Client: The target is bacterial 6-carboxy-5,6,7,8-tetrahydropterin synthase, and the site is a mostly helical surface with adjoining loop residues.

Target sequence: MYRLGMRRKFSARHHLIGGDWGDENVEHSHNYQLELILEKKELDQHGFLVDIVEVEHHLDEVTAVFQGQYLNTLAAFEGINPSIERLANVIHDIFTKRLESFQLEALTVTIWEDDIAWTSYRATL

Starting nanobody: QVQLQESGGGLVQAGGSLRLSCAASGSTISDDLAGWYRQAPGKQREFVAISLKNILIYAGSVKGRFTISRDNAKNTVYLQMNSLEPEDTAVYYCNVDSRSGSYWGQGTQVTVSA

Co-folded model of the target and the binder:
């Protein structure tokens, strides 16, 4: 299985609910890193897994959607914490539709909240 | 193939409202990622709103004023635009991403006068 990975950064805000999290209970910002991994069994007639420029365009458009958002105000996060696990799943749903015509075998979204901690959501397509 | 036709644009005074429609033909779009984008003269096209299942996301500049919605029986996506400002002046484009590809309408002009 061939794999292609690409990364972009975006910033967004959130707060934690349902507990005493100290400063996390107040609106604050994170610089997220988004990594997208595409998997296919075969290359095209030119030896490419996909057109990287086209995928970069999709990355730029999706990160622009989330840039500057207050995640708690998004419908997908109504009444729940916008954890990086849930954010990765939401972004995965969007990319699944944006890249559906690529006929990928699998798609992985990885989100870093800082330089240390990350989560990943992978699904076969 | 999907074909998209925007309508509902026009000239409106600041504070007014318009409802844009994006009628799809050729395929059902109820399960597809749908969105509205706009491009003002001399600027890059920018995201306005997207809809996929329970995912509804708006650009910060339009949040609280614009609402994206769907009528699946009519295979149509809407953008209700309230409290319009001169800065909302642009060509508005509908976009749908489906299994067969990414589709765009021809655009509809919205002009907001002071």
């Amino acid at each position: 299985m061939y794999r292609l990975g690409m990364r972009r950064k975006f910033s967004a805000r959130h707060h934690l609910i349902g507990g005493d999290w100290g400063d996390e209970n107040v609106e604050h910002s994170h610089n997220y890193q988004l990594e997208l991994i595409l998997e296919k069994k075969e290359l095209d007639q030119h030896g490419f897994l996909v057109d990287i420029v086209e995928v970069e365009h999709h990355l730029d458009e999706v990160t622009a959607v989330f840039q500057g958002q207050y995640l708690n105000t998004l419908a997908a996060f109504e009444g729940i914490n916008p954890s990086i696990e849930r954010l990765a799943n939401v972004i995965h749903d969007i990319f699944t539709k944006r890249l559906e015509s690529f006929q990928l075998e699998a798609l992985t979204v990885t989100i870093w909240e800082d330089d240390i901690a990350w989560t990943s959501y992978r699904a076969t397509l | 193939q999907v074909q998209l036709q925007e309508s509902g644009g026009g000239l409106v005074q600041a504070g007014g409202s318009l409802r844009l429609s994006c009628a799809a033909s050729g395929s059902t779009i109820s399960d597809d990622l749908a969105g509205w984008y706009r491009q003002a003269p001399g600027k890059q096209r920018e995201f306005v709103a997207i809809s996929l299942k329970n995912i509804l996301i708006y650009a910060g500049s339009v949040k609280g004023r614009f609402t994206i919605s769907r009528d699946n029986a009519k295979n149509t996506v809407y953008l209700q635009m309230n409290s319009l400002e001169p800065e909302d002046t642009a060509v508005y484009y509908c976009n749908v991403d489906s299994r067969s590809g990414s589709y765009w309408g021809q655009g509809t002009q919205v002009t907001v006068s002071a």

Consultant: The structures and binding effects here are all computed, so none is an experimental result. Numbering is sequential along each chain. Every mutant is built on and compared with the baseline, the best nanobody so far.

Client: What does p.Leu52Lys/p.Asp97Trp do?

Consultant: Leu52 rests against target Asp93 and Lys97, while Asp97 forms a salt bridge with target Arg98. Predicted affinity decreases sharply, and no reliable pose emerges. Lysine may repel target Lys97, or tryptophan may not fit.

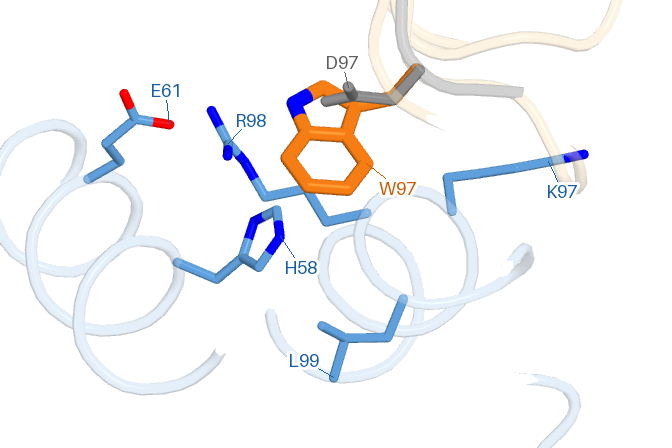
p.Asp97Trp overlaid on the baseline pose, with the old side chain gray, the new orange, and target residues, including Glu61 and Arg98, blue. These views use one predicted model apiece and draw its polar contacts as dashes; some don't hold up in repeat predictions, and the text doesn't count them.

Client: And p.Leu33Phe/p.Leu52Ile?

Consultant: Both leucines touch target Lys97, and Leu33 also meets target Arg98. The mutant is far inferior by the score. Its placement is uncertain, but both replacements are hydrophobic, suggesting that shape matters.

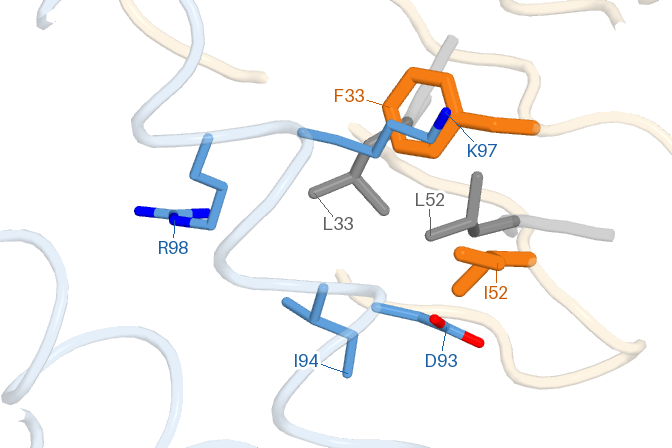
p.Leu33Phe/p.Leu52Ile near target Asp93, Lys97 and Arg98.

Client: What about p.Leu33Tyr/p.Ser100Pro?

Consultant: Leu33 lies against target Lys97 and Arg98; Ser100 grazes target Ser101. Predicted affinity decreases greatly. The pose shifts, tyrosine keeps only target Lys97, and proline has no stable contact. Ring bulk or a stiffened loop could be responsible.

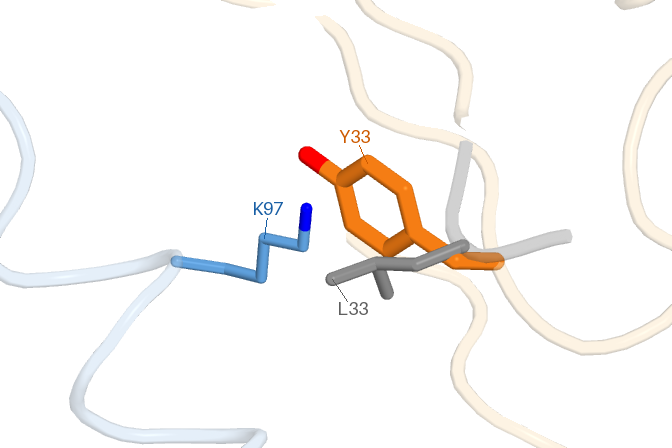
p.Leu33Tyr beside target Lys97, with the baseline overlaid on the new pose.

Client: How does p.Leu52Phe/p.Ser100Leu fare?

Consultant: Leu52 contacts target Asp93 and Lys97; Ser100 skims target Ser101. It is inferior by the score. Those contacts persist, but binder Leu33 trades target Arg98 for Ile94, perhaps reflecting disturbed packing.

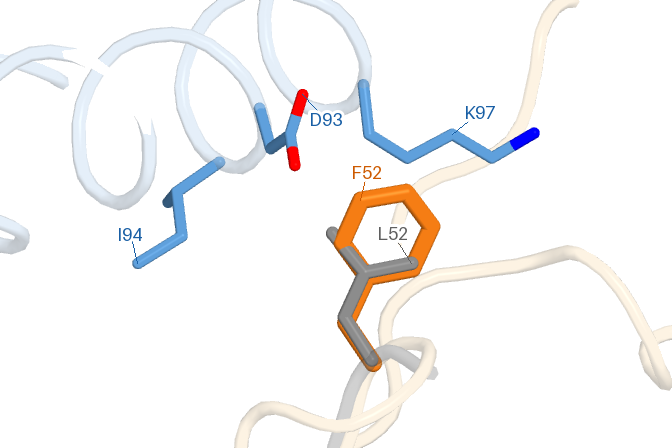
p.Leu52Phe near target Asp93, Ile94 and Lys97.

Client: And p.Asp31Ala/p.Leu52Asp?

Consultant: Asp31 has a backbone hydrogen bond with target Lys97, and Leu52 covers target Asp93. Predicted affinity decreases steeply, with no dependable pose. The new aspartate may repel target Asp93.

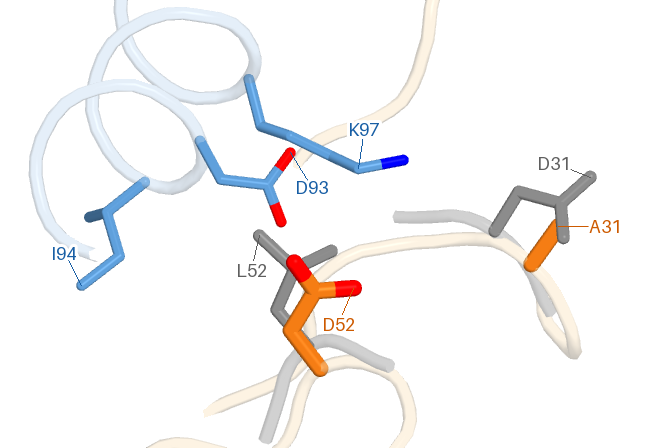
p.Asp31Ala/p.Leu52Asp near target Asp93 and Lys97.

Client: What happens with p.Tyr58Phe/p.Arg99Tyr?

Consultant: Tyr58 and Arg99 make backbone hydrogen bonds with target Gln69 and Glu100, respectively. By the score, this is far inferior. Both bonds survive, so the contacts don't explain it. Losing positive charge beside target Glu100 might contribute.

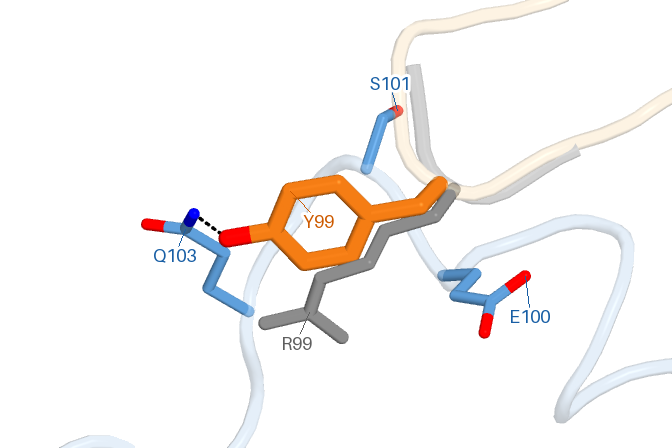
p.Arg99Tyr near target Glu100, Ser101 and Gln103.

Client: And p.Asp97Leu/p.Ser100Thr?

Consultant: Asp97 pairs with target Arg98, while Ser100 brushes target Ser101. Predicted affinity decreases sharply. The nanobody has no convincing placement, possibly because leucine cannot form that salt bridge.

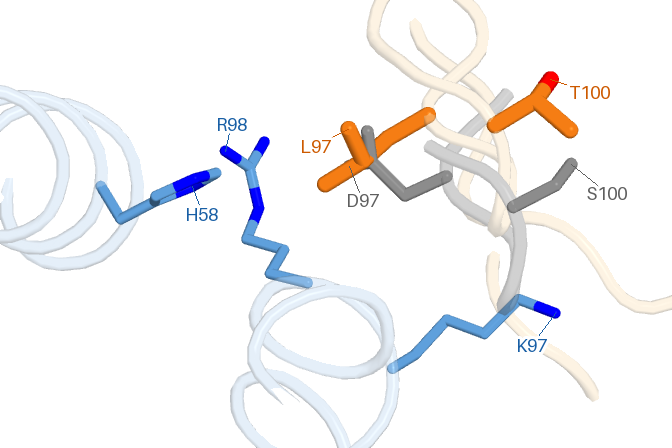
p.Asp97Leu/p.Ser100Thr with target His58, Lys97 and Arg98.

Client: What of p.Arg99Tyr/p.Gly101Thr?

Consultant: Arg99 lies along target Glu100, and Gly101 just reaches target Ser101. The result is far inferior by the score, with an unresolved pose. Lost charge attraction or lost glycine flexibility could explain it.

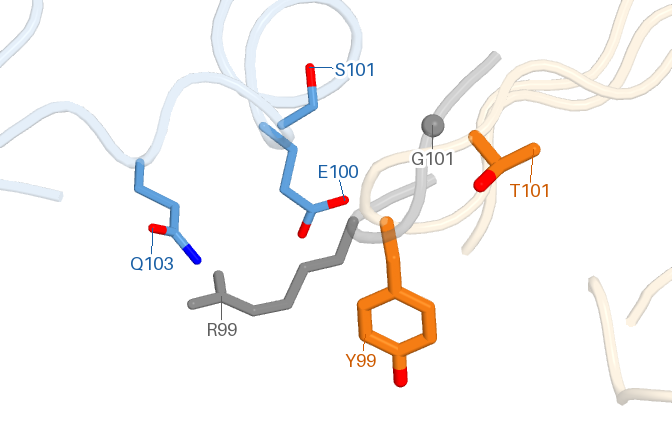
p.Arg99Tyr/p.Gly101Thr near target Glu100 and Ser101.

Client: How about p.Ile55Phe/p.Asp97Ile?

Consultant: Ile55 nestles against target Val90 and Ile94; Asp97 pairs with target Arg98. There is a large decrease in predicted affinity and no trustworthy pose. Phenylalanine may crowd the hydrophobic patch, though the mutations' effects cannot be separated.

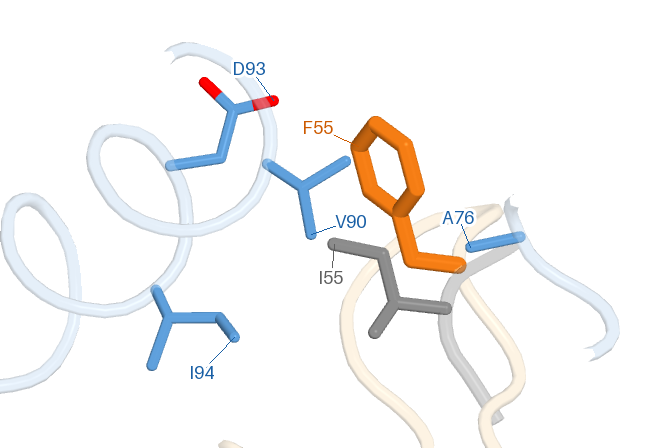
p.Ile55Phe among target Ala76, Val90 and Ile94.

Client: And p.Leu33Ile/p.Leu56Lys?

Consultant: Leu33 meets target Lys97 and Arg98, while Leu56 grazes target Ala75. This mutant is far inferior by the score and cannot be placed reliably. Isoleucine's branching near the backbone, or the added charge, may fit poorly.

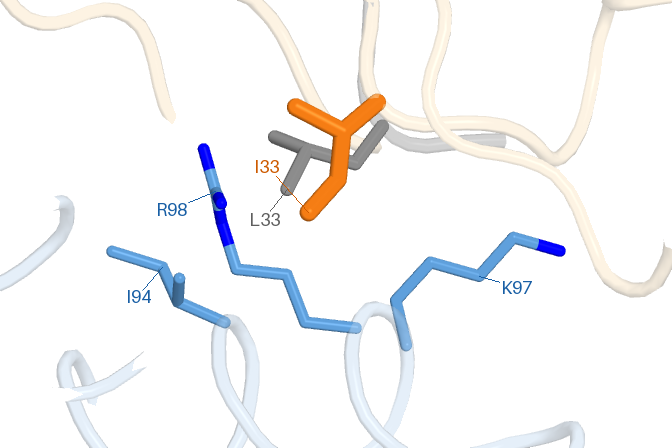
p.Leu33Ile near target Ile94, Lys97 and Arg98.

Client: What does p.Asp31Ser/p.Ile57Trp do?

Consultant: Asp31 has its backbone bond with target Lys97; Ile57 sits among target Val65, Phe66 and Leu74. Predicted affinity decreases greatly, leaving the pose uncertain. Tryptophan is plausibly too large for that patch.

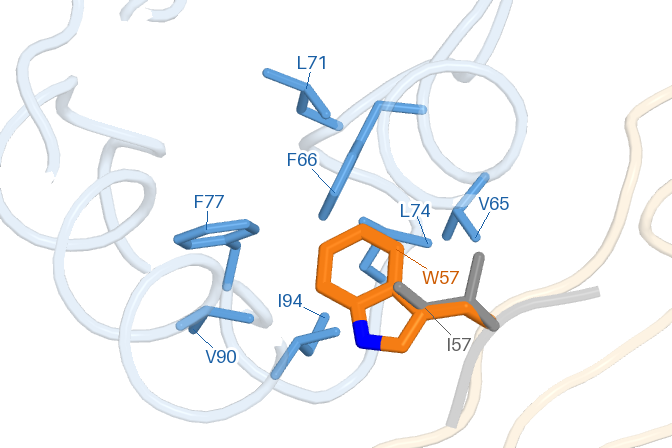
p.Ile57Trp among target Val65, Phe66 and Leu74.

Client: And p.Leu33Asp/p.Arg99Tyr?

Consultant: Leu33 leans on target Lys97 and Arg98, and Arg99 on target Glu100. By the score it is far inferior, without a credible pose. Aspartate complements those basic residues in charge but probably cannot replace leucine against their hydrocarbon stems. The tyrosine may also hurt.

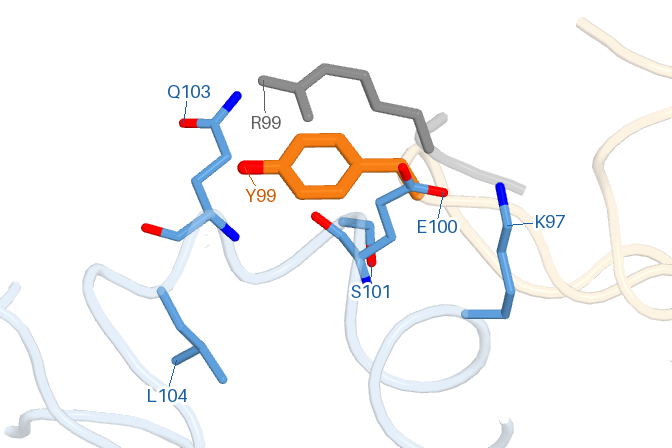
p.Arg99Tyr overlaid on the baseline pose near target Lys97 and Glu100.

Client: How does p.Leu56Phe/p.Tyr58Thr compare?

Consultant: Leu56 skims target Ala75, and Tyr58 has its backbone bond with target Gln69. Predicted affinity decreases steeply. Yet that bond remains, phenylalanine settles against target Ala75, and binder Lys63 adds packing with target Thr73. These contacts leave the loss unexplained.

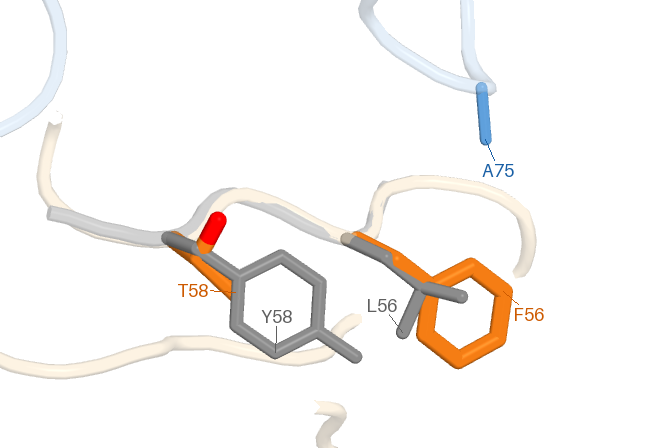
p.Leu56Phe/p.Tyr58Thr with target Ala75.

Client: And p.Ser98Asn/p.Ser100Thr?

Consultant: In CDR3, Ser98 lightly touches target Lys97, Glu100 and Ser101, and Ser100 brushes target Ser101. This mutant is superior by the score and becomes the baseline. The contacts stay light, but binder Asp32 no longer sits close to target Glu100. A subtle loop adjustment may ease that repulsion, though neither mutation can be credited alone.

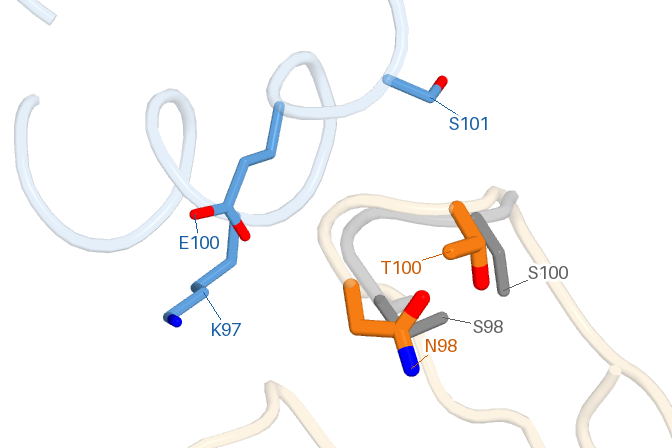
p.Ser98Asn/p.Ser100Thr near target Lys97, Glu100 and Ser101.

Client: What about p.Arg99Lys/p.Gly101Ala?

Consultant: Arg99 engages target Glu100, and Gly101 grazes target Ser101. Predicted affinity decreases. Charge and contacts are preserved, offering no explanation; arginine's shape or glycine's flexibility might matter.

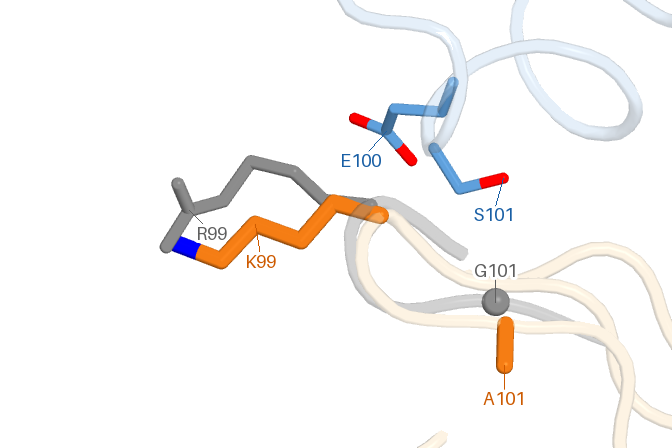
p.Arg99Lys/p.Gly101Ala beside target Glu100 and Ser101.

Client: And p.Leu52Val/p.Tyr58Leu?

Consultant: Leu52 spans target Asp93 and Lys97; Tyr58 bonds with target Gln69. The mutant is far inferior by the score. The backbone bond holds, but valine loses target Asp93. Binder Leu33 slips from target Arg98 to Ile94, and binder Arg45 loses its salt bridge with target Glu61. The shorter valine may force its neighbours to repack.

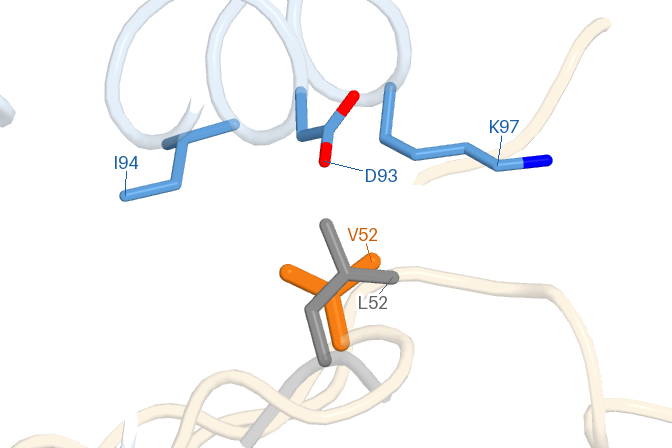
p.Leu52Val near target Asp93, Ile94 and Lys97.

Client: What happens with p.Asp97Leu/p.Ser102Glu?

Consultant: In this baseline, Asp97 touches target Arg98 without a salt bridge, and Ser102 has no stable partner. Predicted affinity increases, so both mutations join the baseline. Leucine lies against target Arg98, probably suiting its hydrocarbon stem, while glutamate reaches target His57 with a hydrogen bond. The same leucine features in the far inferior p.Asp97Leu/p.Ser100Thr, so either context matters, with no salt bridge now to lose, or glutamate outweighs its cost.

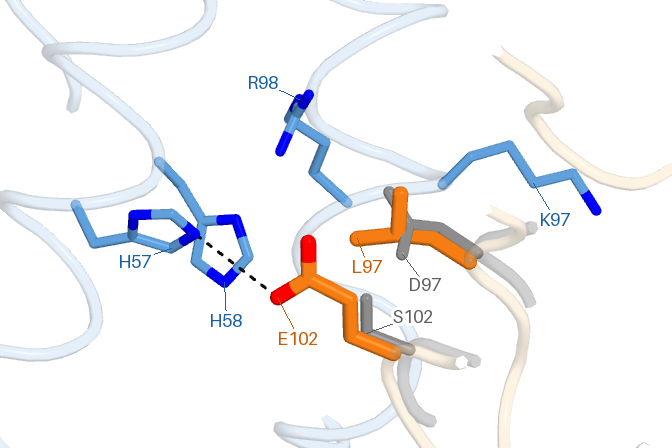
p.Asp97Leu/p.Ser102Glu near target His57, His58 and Arg98.

Client: And p.Asn98Leu/p.Gly101Arg?

Consultant: Asn98 skims target Lys97, Glu100 and Ser101; Gly101 brushes target Ser101. Predicted affinity decreases sharply, with no reliable pose. These lightly touching positions may shape the loop and tolerate little bulk.

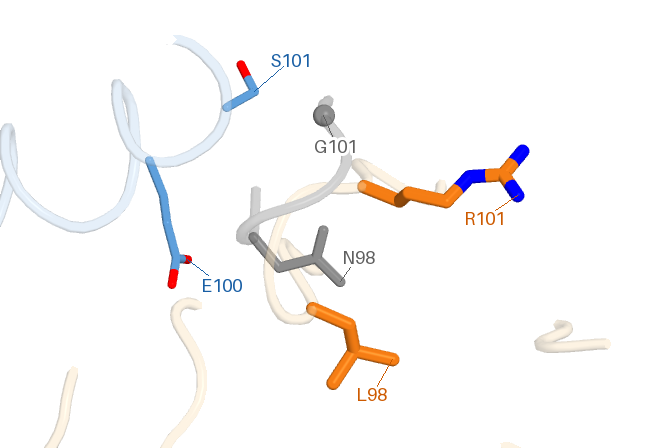
p.Asn98Leu/p.Gly101Arg near target Glu100 and Ser101.

Client: Which design comes out best?

Consultant: The one carrying p.Asp97Leu/p.Ser98Asn/p.Ser100Thr/p.Ser102Glu. It is far superior to the start by the score, and its interface is confidently predicted.

Final sequence: QVQLQESGGGLVQAGGSLRLSCAASGSTISDDLAGWYRQAPGKQREFVAISLKNILIYAGSVKGRFTISRDNAKNTVYLQMNSLEPEDTAVYYCNVLNRTGEYWGQGTQVTVSA

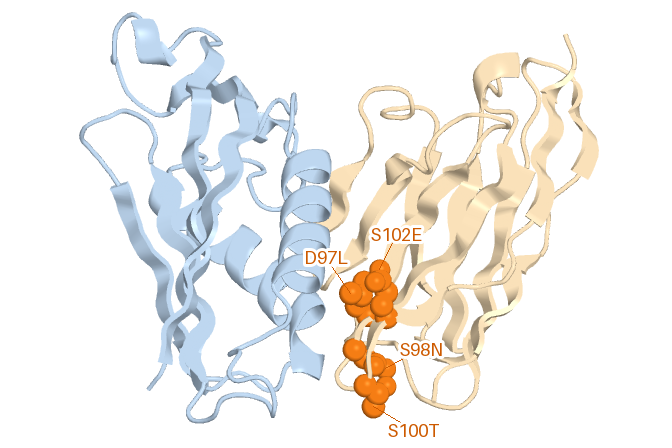
The final complex, with the target pale blue, the nanobody pale orange and the mutated side chains as orange spheres.

Client: So what does this target want from a binder?

Consultant: The predictions favor keeping a closely fitted aliphatic core: binder Leu33 on target Arg98, Leu52 on target Asp93 and Lys97, Ile55 on target Val90 and Ile94, and Ile57 on target Val65, Phe66 and Leu74. Binder Phe47 and Ile50 also cover target Val65. Around this core, binder Asp31, Tyr58 and Arg99 make backbone hydrogen bonds, while binder Tyr37 and Lys63 bond with target Arg98 and Thr73.

In the binder's CDR3, they favor two pairs: modest polar Asn98 with Thr100, then hydrophobic Leu97 with Glu102 reaching target His57. They disfavor mutants that put rings, charges or different branching into the core, or replace binder Tyr58, Arg99 or Gly101. Since every mutant carries two mutations, each preference at a single position remains an inference.